Student: Which surface does this 75-residue minibinder cover? Its target is a type 1 glutamine amidotransferase-like domain-containing protein from Enterococcus.

Target sequence: MEILVSDFFIMMENSKFVSEIKKNISKGDVLIVPTSDDETLTKYYTKKIVSSFNKNDIVFDNIKIYQSDFKLIKSENVSLVFLMGGSFVYQNSLIWSDLEFVEFLKEFTGLMIGYSAGALNLGTEVYLNPIHGEKIEARAQGLGRYTFYLDVHSTPEVLEKTNYLLLENDIYLLDDNSAIICSRDEYIFIGNVKYINNLNTHDKKQEF

Starting binder: PIRIEVPISLDPDDDEPKNYLEFTIYLPDGRESYTEEEVLDLIMRYLGDLDWDNYRDLFRRMLRRRLREYFDRLN

Co-folded model of the target and the binder:
């Protein structure tokens, strides 16, 4: 099960979001997947994440931070994998540098929470939103946990300035007050989730 | 358009990277080309302030290597 969230800390104030976490989380460890090689910064945000869970009566047995060697973590009792928000590129590099870790994340059957960049890294093909007014786009491979495109931190300004119709697949847009919960073939949408169907964009000349 | 593939790795000397970041850069109207430095600066701005860690310098070195290869092949 994947939870895709734009702003985790805002959404932890949403009772429906917290309720869905509580329904699906088992007792065990949290495995933190960082977005930075700054250990002080990572520990600071890890404490904030854990505190947010503790305020909602979710307590982990142990807190593990992945540091590029999966064999050292020994993850048999992991109840939650938490992909931090921050640098998409660093987090992707960290994950894909260890193919045993990639396999673990692809096969993990517990709860996964992807926060911002972490939500993007769970996808199959990752579209990185272009800088406003510049003609640049970037794409990367994700973990393959979902097949649609995703963008986060959506605002009316970003939506107006970004041409999502150039994508060759469907896209969901999360603002900071929204999330998607993916459970087997069921999606639960919390807040204002926008959807753009692009599957027919390249076939627009192939009308019925 | 300019298309650049940058290996995503924690080791700049990794000769078997398992993932790539693919950039497509479109020329604005009336512009015929970019320089290597212009593309480098554009991509580093595109990645934004989120990469202020030591990894930013490592990624910049990997990106510059790929850009040099790209521009050398154009000649």
């Amino acid at each position: 099960m994947e939870i895709l969230v734009s702003d985790f800390f805002i959404m932890m104030e949403n009772s429906k979001f917290v309720s869905e976490i509580k329904k699906n989380i088992s007792k065990g460890d949290v495995l933190i997947v960082p977005t930075s090689d700054d250990e002080t910064l990572t520990k600071y945000y890890t404490k904030k994440i854990v505190s947010s869970f503790n305020k909602n009566d979710i307590v982990f047995d142990n807190i593990k931070i992945y540091q590029s060697d999966f064999k050292l973590i020994k993850s048999e009792n992991v109840s939650l994998v938490f992909l931090m928000g921050g640098s998409f590129v660093y987090q992707n590099s960290l994950i894909w540098s260890d193919l045993e870790f990639v396999e673990f994340l692809k096969e993990f059957t517990g709860l996964m929470i992807g926060y911002s960049a972490g939500a993007l890294n769970l996808g199959t093909e990752v579209y990185l939103n272009p800088i406003h007014g510049e003609k640049i786009e970037a794409r990367a491979q994700g973990l393959g946990r979902y097949t649609f495109y995703l963008d986060v931190h959506s605002t009316p300004e970003v939506l107006e300035k970004t041409n999502y119709l150039l994508l060759e697949n469907d896209i969901y847009l999360l603002d900071d007050n929204s999330a998607i919960i993916c459970s087997r073939d069921e999606y639960i949408f919390i807040g204002n989730v926008k959807y753009i169907n692009n599957l027919n964009t390249h076939d627009k000349k192939q009308e019925f | 358009p300019i298309r650049i593939e940058v290996p995503i790795s924690l080791d700049p000397d990794d000769d078997e990277p398992k993932n790539y970041l693919e950039f497509t850069i479109y020329l604005p109207d009336g512009r015929e080309s970019y320089t290597e430095e212009e593309v480098l600066d554009l991509i580093m701005r595109y990645l934004g302030d989120l990469d202020w860690d030591n990894y930013r310098d490592l990624f910049r070195r990997m990106l510059r290597r790929r850009l040099r290869e790209y521009f050398d092949r154009l000649n």

Tutor: It covers a helical patch, target V89 to L99, and pairs a strand with the target's backbone along K135 to R139. Every structure and binding outcome here is computed, not measured. Each variant is compared with the template, the best design so far.

Student: Binder Y46, in helix 1, hydrogen-bonds to the backbone of target L128, N129 and A138 and lies against P130, I131 and I136 to A138. How does Y to R at position 46 rank?

Tutor: Below the template in the predictions. Arginine keeps the bonds to L128 and N129 but loses P130, E137 and A138. A flat ring tipped with a hydroxyl probably fits better than a flexible, charged chain.

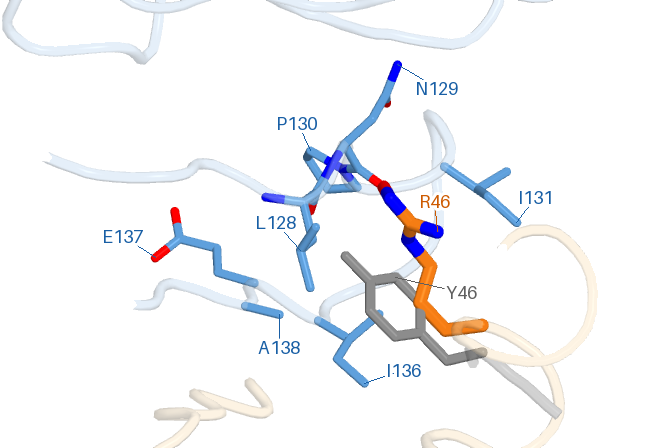
Binder Y (gray) to R (orange) at position 46, with target residues including L128, N129 and A138 in blue. Throughout, dashed lines are the polar contacts of just the one model drawn; only those that persist from model to model count as bonds in the text.

Student: Binder loop residue I8 rests on target N92 and S93. Does I to E at position 8 gain or lose affinity?

Tutor: It is predicted to lose a great deal, and no reliable pose emerges. Burying a charge against that helix may be too costly.

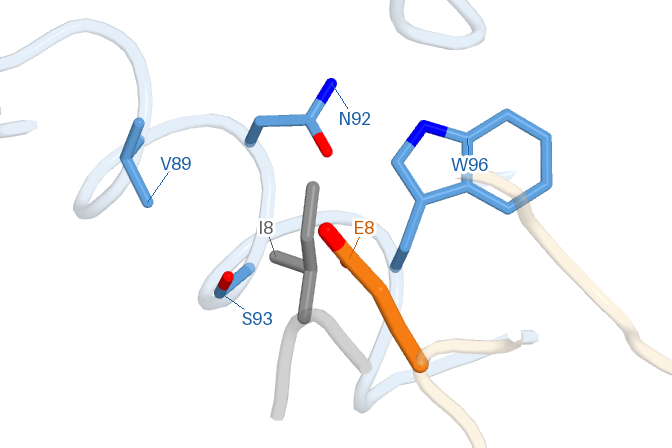
I to E at binder position 8, with target N92 and S93.

Student: Binder L50, in a loop, grazes target S87. Does L to M at position 50 improve or spoil binding?

Tutor: It seems to do neither in the model. Methionine also just brushes S87, so the exchange probably matters little, and leucine stays.

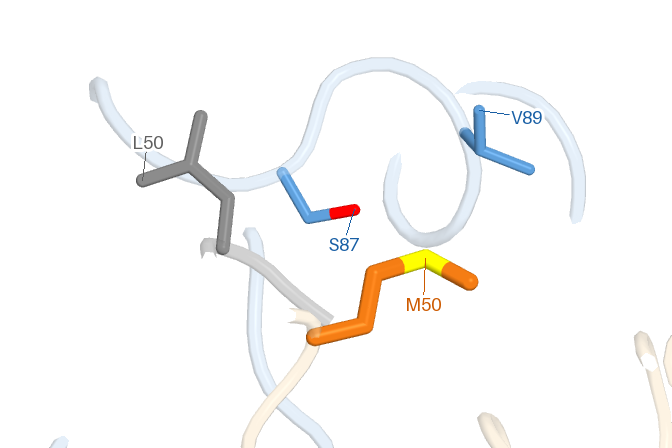
L to M at binder position 50 near target S87 and V89, with the old binder laid onto the new pose.

Student: Back at binder I8, against target N92 and S93, does I to L at position 8 strengthen or weaken the complex?

Tutor: It strengthens the predicted complex and becomes the template. Leucine keeps both contacts and adds target V89, perhaps because branching farther from the backbone lets it reach that hydrophobic neighbor.

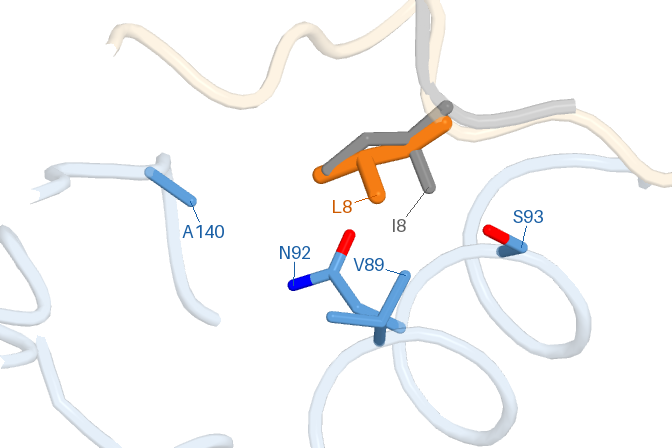
I to L at binder position 8, with target V89, N92 and S93.

Student: Binder loop residue K18 touches target L99, and F23, in strand 2, touches target I136 and A138. Where does K to N at position 18 with F to K at position 23 rank?

Tutor: Far below the template as computed, with no dependable pose. Putting a charge in place of a ring on hydrophobic surface is a plausible cause, but this variant cannot separate the mutations.

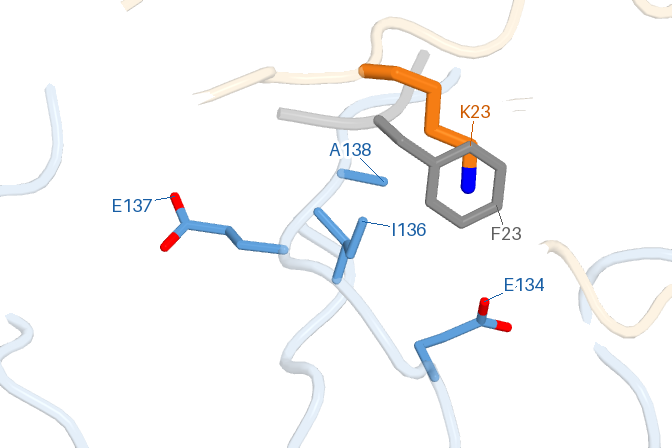
F to K at binder position 23, with target I136 and A138.

Student: Binder loop residue L10 sits against target Y90, S93 and L94. Is affinity gained or lost with L to Q at position 10?

Tutor: Neither, by prediction, so leucine stays. Glutamine contacts target S93, L94 and S97, hydrogen-bonding to S93 and, through its backbone, to S97. Those bonds may offset losing Y90.

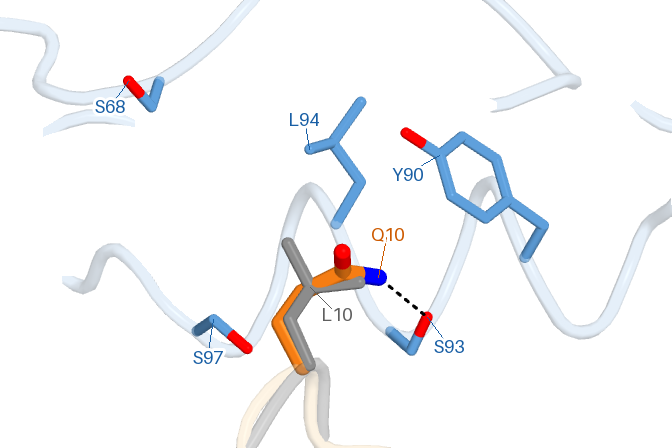
L to Q at binder position 10, with target Y90, S93, L94 and S97.

Student: Binder K18 touches target L99, while E22, in strand 2, pairs with target R139. Does K to E at position 18 with E to Q at position 22 help or harm binding?

Tutor: Modelled binding is about the same, and neither is kept. E18 touches target W96 and L99, and its backbone bonds to Q141. Q22 retains the pairing, presumably because it involves only backbone atoms.

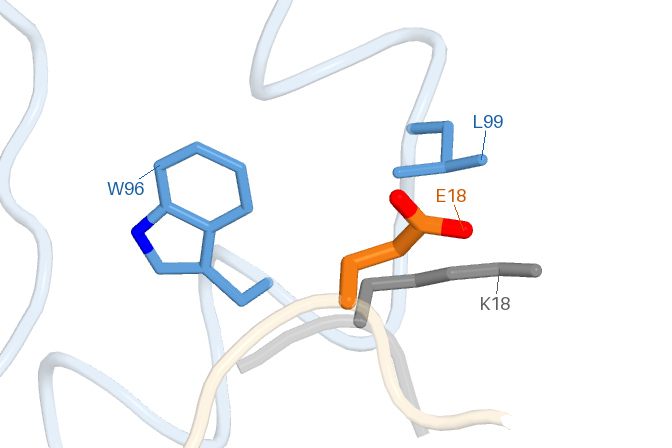
K to E at binder position 18, with target W96 and L99.

Student: Binder loop residue N19 hydrogen-bonds to target N92 and the Q141 backbone, and leans on W96 and Q141. Does N to I at position 19 strengthen or weaken the complex?

Tutor: It greatly weakens the predicted complex, leaving no trustworthy pose. Isoleucine's side chain cannot make those hydrogen bonds, which probably anchor the loop.

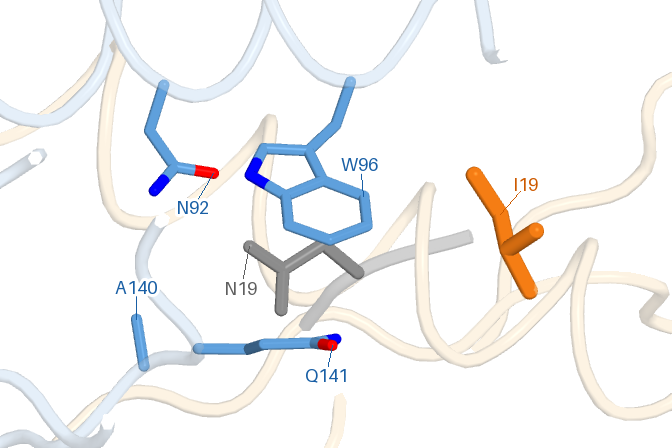
N to I at binder position 19, laid onto the earlier pose, with target N92, W96 and Q141.

Student: How does N to Y at position 19, replacing that same doubly bonded asparagine, rank?

Tutor: Far below the template, again without a convincing predicted pose. Tyrosine can hydrogen-bond, but its hydroxyl likely reaches too far for a site suited to a short amide.

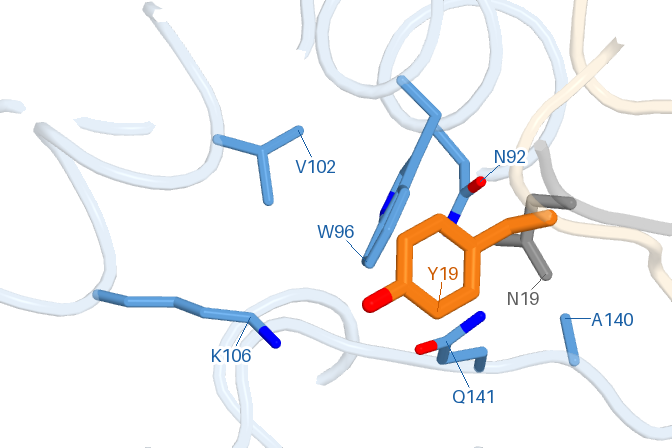
N to Y at binder position 19, laid onto the earlier pose, with target N92, W96 and Q141.

Student: Binder F59, in helix 2, presses on target V89. Does F to L at position 59 gain or lose affinity?

Tutor: It loses predicted affinity. Leucine makes no consistent contact, and binder Y55 stops packing against target S93, although binder T24 gains packing on target E137. Leucine may simply be too short.

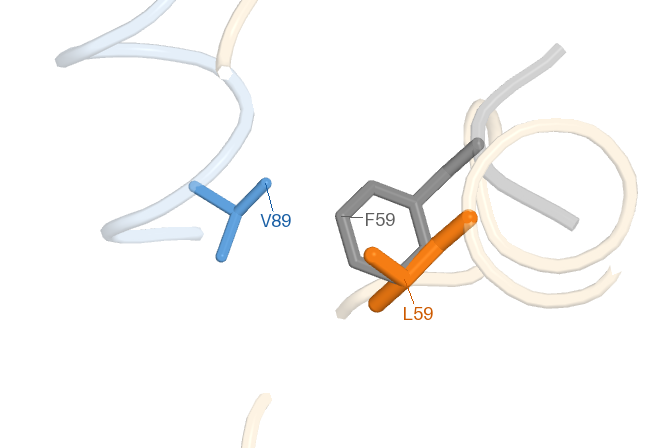
F to L at binder position 59, with target V89.

Student: Binder L21, in strand 2, touches target V89 and A138. Binder Y55, in helix 2, covers target V89, Y90 and S93, hydrogen-bonding to S93. Does L to A at position 21 with Y to K at position 55 improve or spoil binding?

Tutor: It is expected to spoil it badly. A21 only skims target R139 and A140, while K55 keeps Y90 and forms a salt bridge with target D37. Binder Y46 gains packing on target L128, but positions 8, 21 and 55 all lose V89. That shared hydrophobic loss probably outweighs the gains.

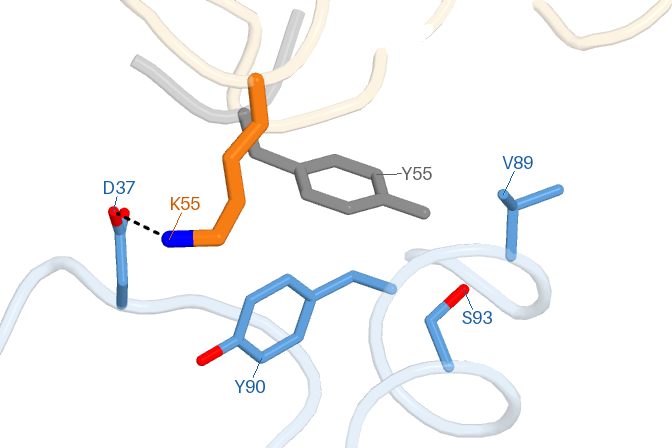
Y to K at binder position 55, with target D37, V89, Y90 and S93.

Student: Binder L42, in helix 1, grazes target I136, and binder F59 meets target V89. Is the complex stronger or weaker with L to I at position 42 and F to L at position 59?

Tutor: Weaker, as modelled. I42 only brushes target E134 and I136, and L59 scarcely reaches V89, though binder Y46 gains packing on target L128. The mutation at 59 hurts alone, so it could account for this.

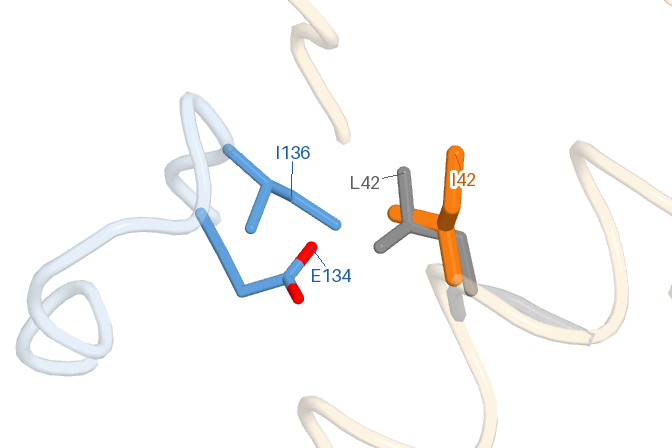
L to I at binder position 42, with target E134 and I136.

Student: In binder strand 2, L21 touches target V89 and A138, and I25 touches target I136. Where does L to Y at position 21 with I to R at position 25 rank?

Tutor: Far below the template, and the prediction settles on no reliable pose. Tyrosine may crowd its site, arginine may suit hydrophobic I136 poorly, or both.

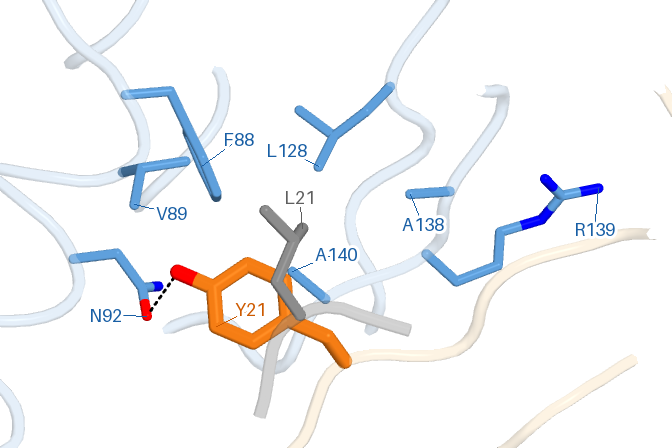
L to Y at binder position 21, with target V89, A138 and A140.

Student: Binder I25 rests on target I136, while binder L58, in helix 2, has no lasting contact. Does I to V at position 25 with L to T at position 58 gain or lose affinity?

Tutor: Neither gain nor loss is predicted, and the template stands. Valine still reaches I136 and T58 stays off the interface, so a smaller hydrophobic residue seems adequate at 25.

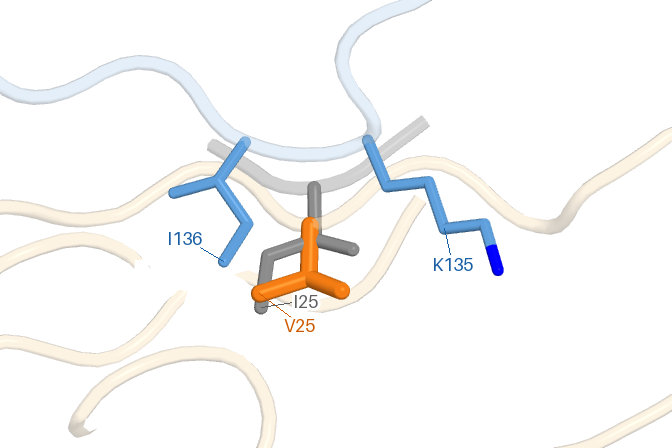
I to V at binder position 25, with target K135 and I136.

Student: Binder L21 touches target V89 and A138, and binder loop residue D53 has no regular partner. Does L to V at position 21 with D to H at position 53 help or harm binding?

Tutor: It helps predicted binding, and both mutations enter the template. V21 shifts to target A140, H53 lightly touches target D37 and D38, and binder N19 loses its packing on target Q141. Removing a negative charge near two aspartates may help, but valine's fit could matter too.

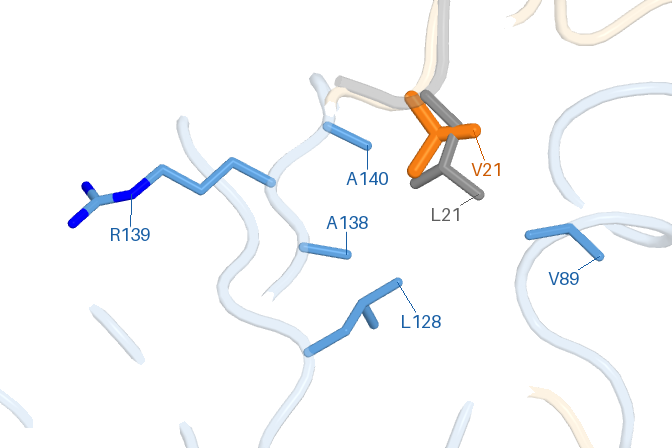
L to V at binder position 21, with target V89, A138 and A140.

Student: Binder K18 touches target L99, and binder H53 skims those aspartates. Does K to N at position 18 with H to G at position 53 strengthen or weaken the complex?

Tutor: It strengthens the computed complex, and both are carried forward. N18 lies against target W96 and L99 and bonds to the W96 backbone, while the G53 backbone bonds to target S36. Binder L10, N19 and L47 gain contacts with target S97, Q141 and V89 respectively, and binder Y46 loses target P130. Glycine's flexibility and asparagine's short amide may both help the loops settle. This also points to lysine at 23 as the earlier problem.

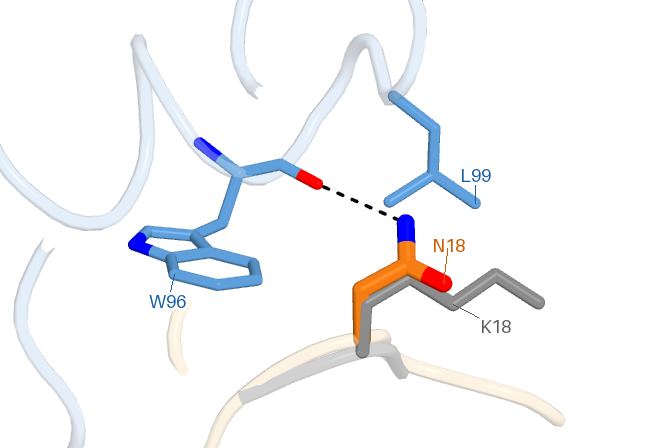
K to N at binder position 18, with target W96 and L99.

Student: Binder L8 touches target V89, N92 and S93, and binder L10 covers target Y90, S93, L94 and S97, with a backbone bond to S97. How does L to I at position 8 with L to Y at position 10 rank?

Tutor: Below the template in the predictions. I8 keeps N92 and makes a backbone bond to S93 but loses V89, and Y10 hardly reaches S97. Binder S9 trades its bond to S93 for contact with target W96. Isoleucine undoes an earlier gain, and tyrosine may be too bulky, though its share is unclear.

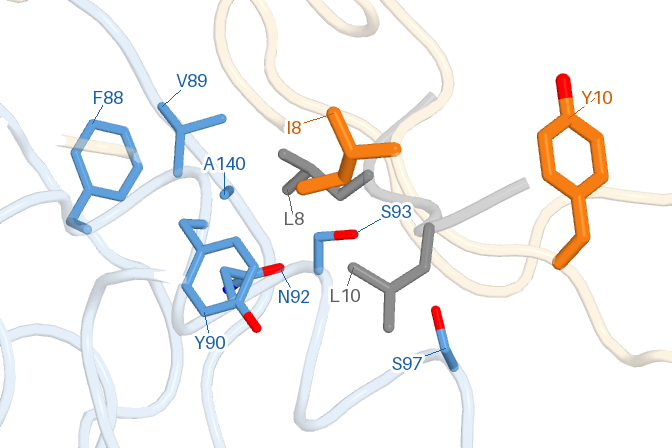
L to I at binder position 8 and L to Y at position 10, with target V89, N92, S93 and S97.

Student: Binder E5, in strand 1, and loop residue L50 have no consistent target contact in this template. Is affinity gained or lost with E to R at position 5 and L to A at position 50?

Tutor: Neither, as computed, so neither is kept. R5 stays off the interface, while A50 settles against target G86 and S87. The contacts don't explain why that brings no gain.

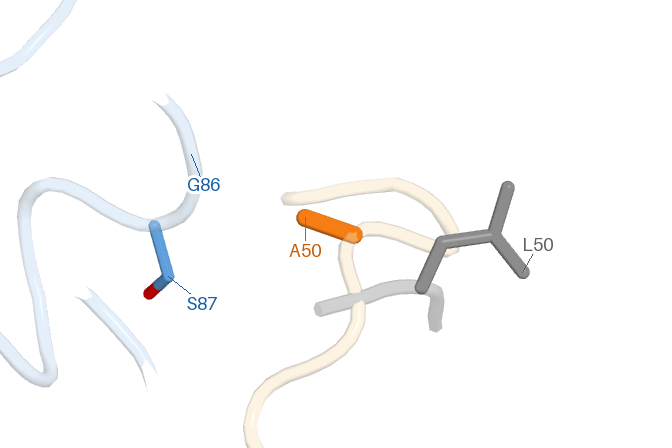
L to A at binder position 50, with target G86 and S87.

Student: Which design is best overall?

Tutor: The one with I to L at position 8, K to N at position 18, L to V at position 21 and D to G at position 53. It is predicted to bind far better than the start, with a confidently modelled interface.

Final binder: PIRIEVPLSLDPDDDEPNNYVEFTIYLPDGRESYTEEEVLDLIMRYLGDLDWGNYRDLFRRMLRRRLREYFDRLN

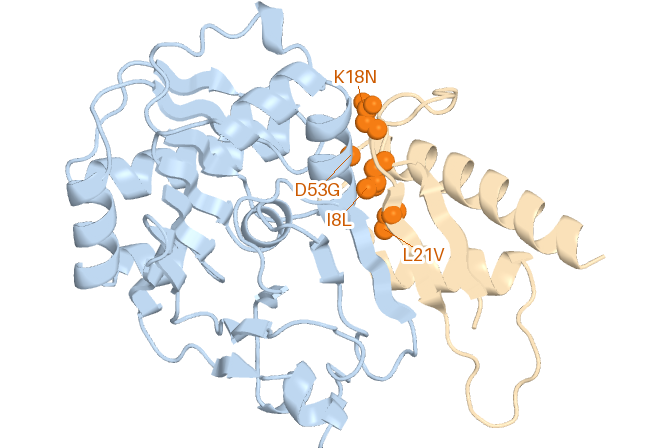
The final complex, with the target pale blue, the binder pale orange and the side chains that differ from the start as orange spheres.

Student: What does this target want from a binder?

Tutor: The predictions favor hydrophobic cover around target V89 and S93, with leucine at binder position 8, phenylalanine at 59 and probably tyrosine at 55. Position 10 accepts leucine or glutamine. Beside target W96, they favor a short hydrogen-bonding amide at 19.

Along the target's strand, they favor backbone pairing through binder positions 22, 24 and 26, tyrosine at 46, and probably hydrophobic side chains at 23 and 25. Asparagine at 18, valine at 21 and glycine at 53 also look favorable, though only paired mutations support them.

They disfavor glutamate at 8, arginine at 46, isoleucine or tyrosine at 19, and shrinking 59 to leucine. Less certainly, they argue against positive charges at 23, 25 and 55, alanine or tyrosine at 21, and tyrosine at 10.